# Fitting a nanobody to a helical face of RelE/StbE

How can a binder cover exposed hydrocarbon while accommodating the charges beside it? That was the problem posed by this site on the mRNA interferase RelE/StbE from Bacillales, where helices present leucines and an isoleucine among lysines, an arginine and other polar residues. The binder was a 126-residue nanobody, numbered sequentially along its chain. All structures and outcomes here are model predictions, not experimental results.

Target: MKTLEDLQKIIIEKYGVELKFTEEVKKDLKAVNKGKRQSILLEILRRAKNGPLFKPDGVAESLHGSLTGFAKIKSKSLNVRIIYRPVNDVPIRMEIIAIGPRDKRKAYKLAMERLDRFFAEMDD

Starting nanobody: QVQLQESGGGLVQAGGSLRLSCAASGSIFSFQVMGWYRQAPGKEREFVAGISIGGSTLYADSVKGRFTISRDNAKNTVYLQMNSLKPEDTAVYYCAVSLVDLGPGRWRRASEYDYWGQGTQVTVSS

Predicted starting complex, target first:
């Protein structure tokens, strides 16, 4: 998807963040209309610029349980949660695992269901 | 890739008016913040005005009441209407844009802007 590639170039050049998506997340993005997709991507850009790492190095807070080490971005207006793993490396990485409903049980369930494939795609 | 094209500068007598324009192209996103900076000879670049995509504005104290920032979101263009110009307004004026908006407290920071124009000269004669 050319739009995601352009976003990845911008975010690394401007904010020093390597943005990565699983194939499942690319499908999540294709399933929403163009306007909602762009608004979701803008929320990811906002987190990258504001600091995607866990406090105090960024603005994120870790989730709990099997999702320890993951962070969330909540959008009330878009009715979504975006779940990602911040990686404190050079460059800093944002690895997106799920884009789901704002209902935290559903979004977290979606992320938990994807953990094995997520690690297979990201930890090459 | 992203290009900013400024226009509307020139020479004007004190008390006169100018309207600057800056068209932004080459981005897949609408710019969330657009602004104007200026740099006089021998001085540091300073904030003049900023505007959010929603229309909220912020002005430097030295230009309040004289300058009006506006934008056309469909054209990705920001404008600066400059009235009651003074010789101390003489400077190169730069437009700047940001992909994201982290709040008006950040708009005064030049480092918060992702792309910059080449500048347009405004000269106000006494």
């Amino acid at each position: 998807m050319k739009t995601l590639e352009d976003l990845q170039k911008i975010i690394i050049e401007k904010y020093g963040v390597e943005l990565k998506f699983t194939e499942e997340v690319k499908k999540d993005l294709k399933a929403v209309n163009k306007g909602k997709r762009q608004s979701i991507l803008l929320e990811i850009l906002r987190r990258a610029k504001n600091g995607p790492l866990f406090k105090p190095d960024g603005v994120a807070e870790s989730l709990h349980g099997s999702l320890t080490g993951f962070a969330k971005i909540k959008s009330k207006s878009l009715n979504v949660r975006i779940i990602y793993r911040p990686v404190n490396d050079v460059p800093i990485r944002m690895e997106i695992i799920a884009i789901g409903p704002r209902d935290k049980r559903k979004a977290y369930k979606l992320a938990m269901e994807r953990l094995d494939r997520f690690f297979a795609e990201m930890d090459d | 890739q992203v290009q900013l094209q400024e226009s509307g500068g020139g020479l004007v007598q004190a008390g006169g008016s100018l309207r600057l324009s800056c068209a932004a192209s080459g981005s897949i996103f609408s710019f969330q913040v657009m602004g104007w900076y200026r740099q006089a000879p021998g001085k540091e670049r300073e904030f003049v005005a900023g505007i959010s995509i929603g229309g909220s504005t912020l002005y430097a104290d030295s230009v309040k009441g004289r300058f009006t920032i506006s934008r056309d979101n469909a054209k990705n263009t920001v404008y600066l209407q400059m009235n009651s110009l003074k010789p101390e307004d003489t400077a190169v004026y730069y437009c700047a844009v940001s992909l994201v908006d982290l709040g008006p407290g950040r708009w005064r920071r030049a480092s918060e802007y992702d792309y910059w124009g080449q500048g347009t000269q405004v000269t106000v004669s006494s």

Each round made substitutions in the current lead, initially this starting nanobody, and was judged against it.

## Round 1: L99I + D101Y

In the binder's CDR3, Leu99 grazed target Ile10, Tyr15 and Leu42, while Asp101 made a backbone hydrogen bond with target Arg46. The variant scored far below the current lead. It could not be docked reliably. Replacing a small acid with a bulky ring beside an arginine seemed the harsher substitution, but the two were not separated.

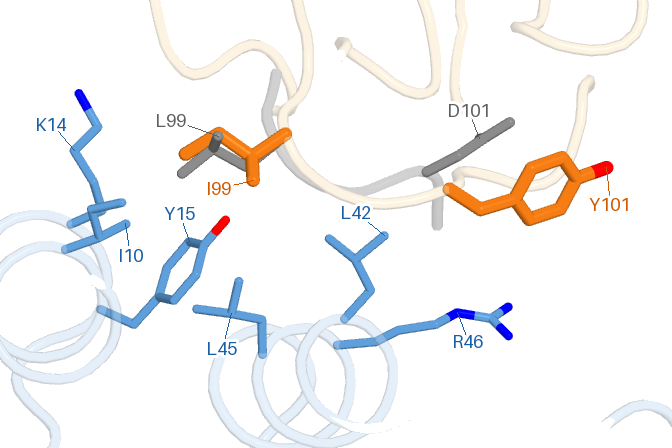
L99I + D101Y near target Ile10, Tyr15, Leu42 and Arg46, with old side chains gray, new ones orange and target residues blue. Only one of the repeated predictions is pictured each time, with dashes for its possible hydrogen bonds; only those that persist from model to model count as bonds in the text.

## Round 2: S98G + L102I

Binder Ser98 hydrogen-bonded to target Lys49, and Leu102 rested against Lys49 and Asn50. Predicted affinity was essentially unchanged, and the current lead stayed. Gly98 made no lasting contact, Ile102 lay against Arg46 and Lys49, and binder Phe29 gained target Leu42. The serine's hydrogen bond appeared dispensable.

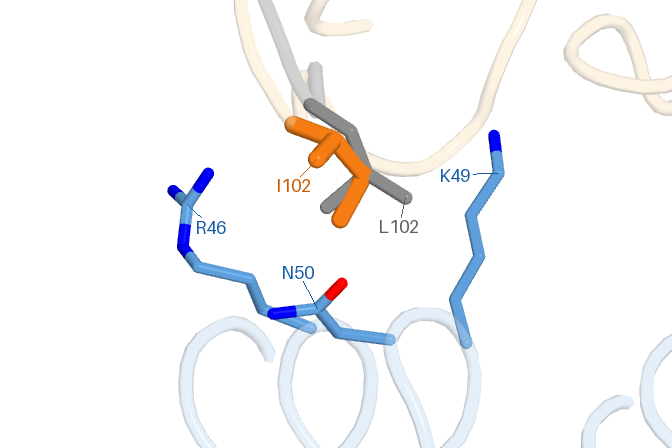
L102I beside target Arg46, Lys49 and Asn50.

## Round 3: D101N + L102V

These substitutions altered the binder's neighbors on target Arg46 (Asp101) and on Lys49 and Asn50 (Leu102). Predicted affinity was far lower. No trustworthy complex emerged. Asparagine keeps aspartate's shape without its charge, and valine is shorter than leucine, so either attraction or reach may have been lost.

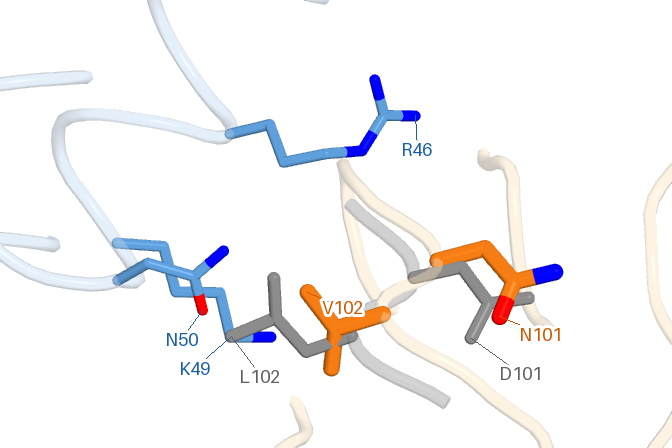
D101N + L102V with target Arg46, Lys49 and Asn50.

## Round 4: S98A + R108E

Binder Ser98 still bonded to target Lys49, whereas Arg108, also in CDR3, had no persistent partner. This pair scored above the current lead and replaced it. Ala98 only brushed Lys49, and Glu108 made no stable contact. The contacts did not explain the gain, though a more negative loop might suit this basic surface.

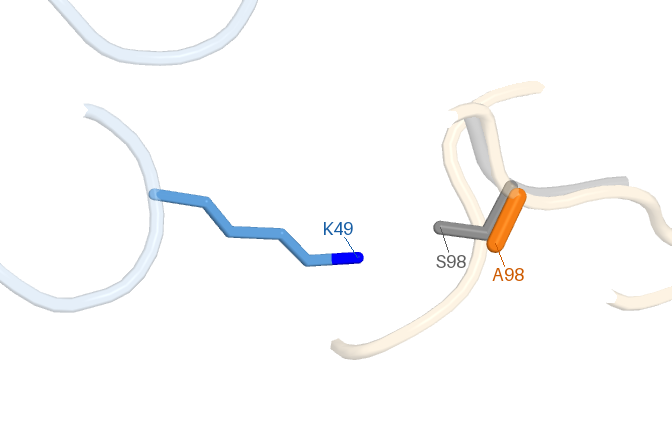
S98A next to target Lys49.

## Round 5: D101V + E112N + D114E

Three binder acids changed: Asp101 by target Arg46, Glu112 with its salt bridge and backbone bond to Lys49, and Asp114, which lay against and hydrogen-bonded to Lys14 and Tyr15. The result fell far below the current lead. Its placement was uncertain, plausibly because two negative charges facing basic residues had disappeared together.

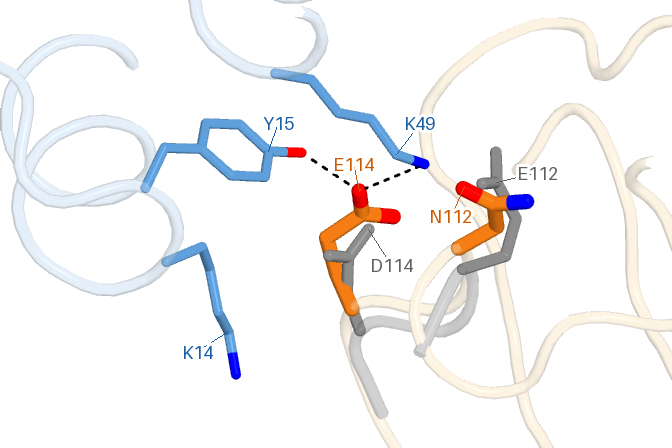
E112N + D114E with target Lys14, Tyr15 and Lys49.

## Round 6: F29Y + D101L

Phe29, in the binder's CDR1, nestled among target Leu7, Ile10, Leu41 and Leu45, while Asp101 held Arg46. Predicted affinity dropped sharply, and no dependable pose was found. Burying a hydroxyl among hydrocarbons can be costly, as can removing an acid beside arginine; either could have been responsible.

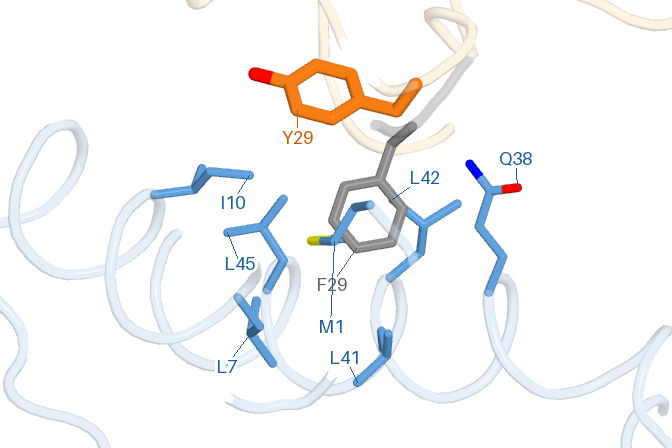
F29Y among target Leu7, Ile10, Leu41 and Leu45.

## Round 7: I28L + V100T + D114G

Binder Ile28 contacted target Asp6 and Ile10, Val100 sat against Leu45, Arg46 and Lys49, and Asp114 engaged Lys14 and Tyr15. The combination scored far lower. Its geometry was unresolved. Threonine made a nonpolar contact polar and glycine removed an acidic side chain, offering more than one possible cause.

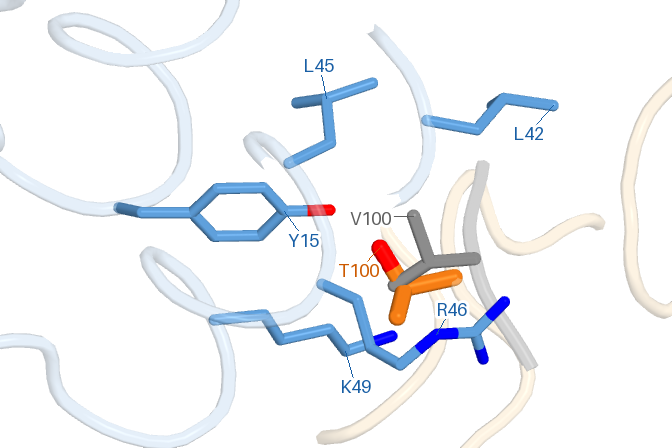
V100T overlaid on the earlier design's pose, near target Leu45, Arg46 and Lys49.

## Round 8: L99Y + V100R

Binder Leu99 skimmed target Ile10, Tyr15 and Leu42, and Val100 covered Leu45, Arg46 and Lys49. Predicted affinity was much lower. The model could not settle on an arrangement. Both replacements were larger, and Arg100 probably brought positive charge close to two positive target residues.

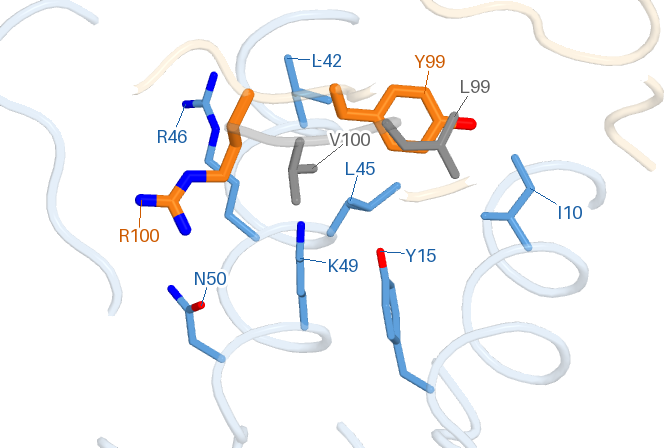
L99Y + V100R facing target Tyr15, Leu42, Leu45, Arg46 and Lys49.

## Round 9: L99I + D114E

Binder Leu99 lightly touched target Ile10, Tyr15 and Leu42, and Asp114 bonded to Lys14 and Tyr15. Predicted affinity was higher, making this the current lead.

Ile99 also grazed Leu45. Glu114 kept the aspartate's contacts and added a salt bridge to Lys49, probably because its extra methylene extended its reach. Binder Gln32 traded contact with Leu42 for a hydrogen bond to Arg46, and Val100 gained a backbone bond with Lys49. Neither substitution was isolated, but their success here shifted suspicion onto their partners in rounds 1 and 5.

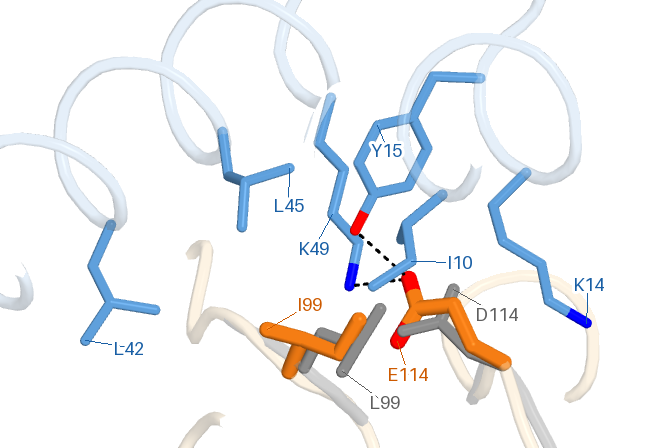
L99I + D114E with target Lys14, Tyr15, Leu45 and Lys49.

## Round 10: I28P + D101E + R106K

Binder Ile28 now lightly met target Thr3, Asp6 and Gln38, Asp101 bonded to Arg46, and Arg106 hydrogen-bonded to Asn50. The variant scored well below the current lead, by a large margin.

Pro28 contacted Asp6 and Ile10, Glu101 formed a salt bridge with Arg46, and Lys106 scarcely reached Asn50. However, the Phe29–Leu45 contact vanished, as did both hydrogen bonds gained in round 9. The new salt bridge apparently could not offset the wider disturbance.

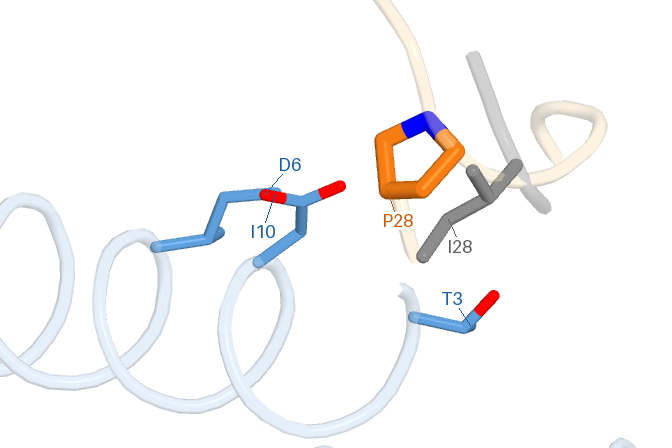
I28P near target Thr3, Asp6 and Ile10.

## Round 11: D101S + L102F

Binder Asp101 held its backbone bond with target Arg46, and Leu102 leaned on Lys49 and Asn50. Predicted affinity fell steeply. With no credible complex to inspect, lost charge and excess bulk both remained possible explanations.

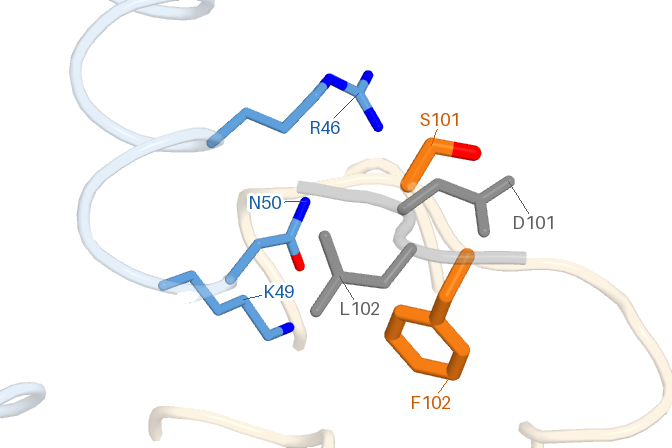
D101S + L102F beside target Arg46, Lys49 and Asn50.

## Round 12: D101S + Y115F

The substitution at binder Asp101, by target Arg46, was paired with one at Tyr115, which lay against Lys14. This design scored far below the current lead. Ser101 kept the backbone bond and Phe115 kept the Lys14 contact, but Gln32 lost its bond to Arg46. Aspartate may therefore contribute beyond that backbone bond, although the missing tyrosine hydroxyl could also have mattered.

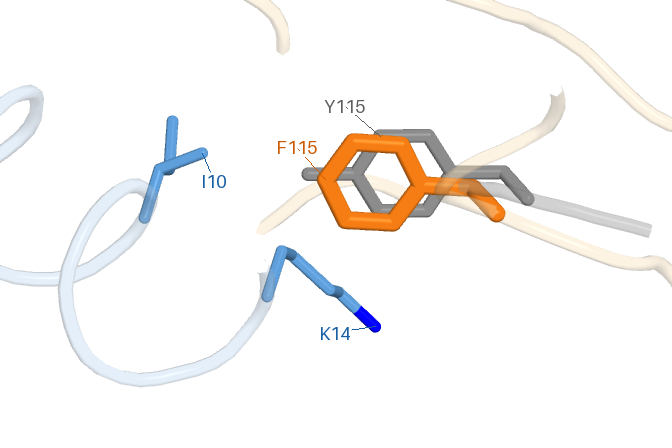
Y115F near target Ile10 and Lys14.

## Round 13: F29P + V100A

Binder Phe29 covered target Leu7, Leu42 and Leu45, while Val100 met Leu45, Arg46 and Lys49. Predicted affinity was far lower, and the binder had no well-defined position. Shrinking both side chains likely left the hydrophobic patch poorly covered, and proline may also have distorted CDR1.

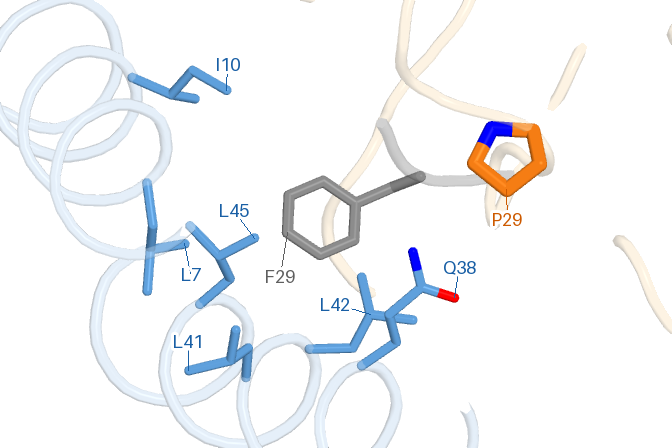
F29P superimposed on the earlier design's pose, among target Leu7, Leu41, Leu42 and Leu45.

## Round 14: S30G + S52N + R106L

Binder Ser30 in CDR1 and Ser52 in CDR2 had no lasting target contacts, while Arg106 hydrogen-bonded to target Asn50. Scoring above the current lead, this variant took its place. None of the new residues touched the target consistently, though Phe29 gained Thr3 and lost Leu45. Reduced positive charge or altered loop shape might have helped, but the contacts gave no clear answer.

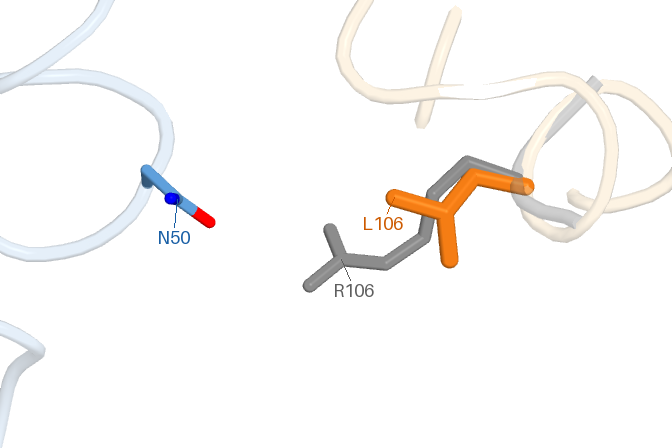
R106L near target Asn50.

## Round 15: V100F + E114D

Binder Val100 sat against target Leu45, Arg46 and Lys49, and Glu114 linked Lys14, Tyr15 and Lys49. Predicted affinity was much lower. No reliable pose remained. Since earlier leads had accommodated Asp114, crowding by Phe100 was the likelier cause, perhaps compounded by the shorter acid.

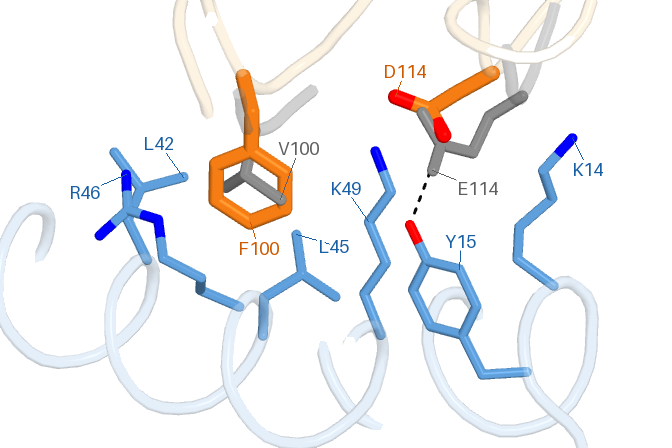
V100F + E114D with target Lys14, Tyr15, Leu45, Arg46 and Lys49.

## Round 16: Q32R + L102Q

Binder Gln32 hydrogen-bonded to target Arg46, and Leu102 rested on Lys49 and Asn50. The pair landed far below the current lead. Arg32 merely brushed Leu42, Gln102 bonded to Asn50, and Val100 lost its backbone bond with Lys49. Repulsion from Arg46 and reduced nonpolar contact with Lys49 may both have contributed.

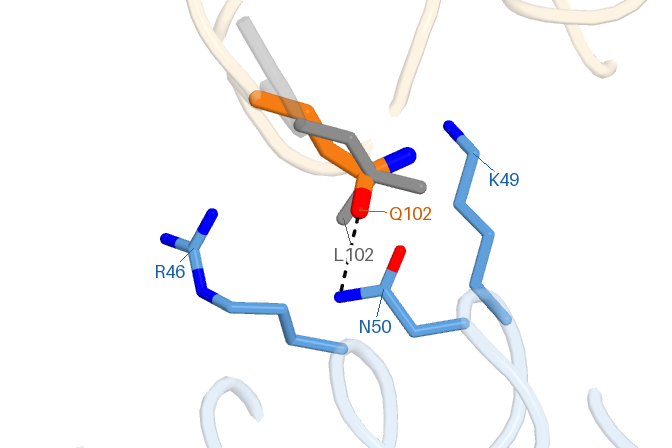
L102Q beside target Arg46, Lys49 and Asn50.

## Round 17: P104R + G105R + A110E

Pro104, Gly105 and Ala110, in the binder's CDR3, had no persistent target partners. The variant scored about level with the current lead, which was retained. The replacements also stayed off the target, although Glu112 lost its salt bridge to Lys49. Added positive charge seemed tolerable this far from the surface.

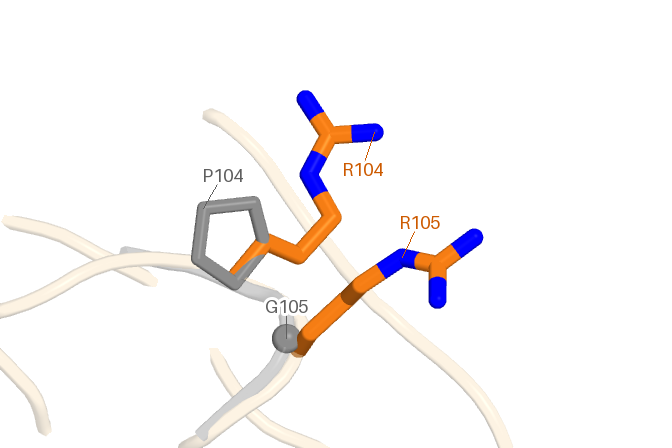
P104R + G105R, with no target residue close enough to draw.

## What the predictions favor

The best design came from round 14 and carried S30G + S52N + S98A + L99I + R106L + R108E + D114E. Its predicted affinity was far higher than the starting nanobody's, and its interface was modelled with confidence.

Final nanobody: QVQLQESGGGLVQAGGSLRLSCAASGSIFGFQVMGWYRQAPGKEREFVAGINIGGSTLYADSVKGRFTISRDNAKNTVYLQMNSLKPEDTAVYYCAVAIVDLGPGLWERASEYEYWGQGTQVTVSS

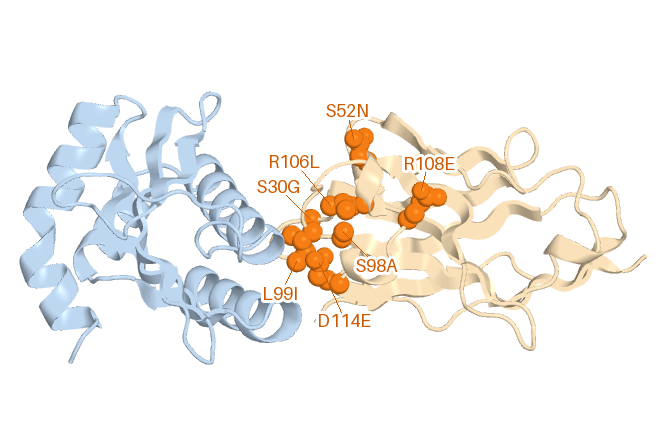
The final complex, with the target pale blue, the binder pale orange and side chains that differ from the start as orange spheres.

The predictions favored a nonpolar core in the binder: Phe29 against target Leu7, Ile10, Leu41 and Leu42, with Ile99 and compact Val100 against Leu45. At the margins, Ile28 met Asp6 and Gln38, Tyr115 covered Lys14, and an aliphatic residue at 102 lay along Lys49.

Around this core, they favored acids and neutral hydrogen-bond partners. Binder Asp101 and Gln32 engaged target Arg46, Glu112 paired with Lys49, and Glu114 spanned Lys14, Tyr15 and Lys49. The hydrogen bonds from Ser98 and Arg106 were expendable.

Every variant that replaced Phe29, Val100 or Asp101 scored far lower, though always with other substitutions present. On that evidence, the predictions argue against resizing or polarizing the residues at 29 and 100, exchanging Asp101 even for glutamate, or placing positive charge directly opposite target Arg46 and Lys49.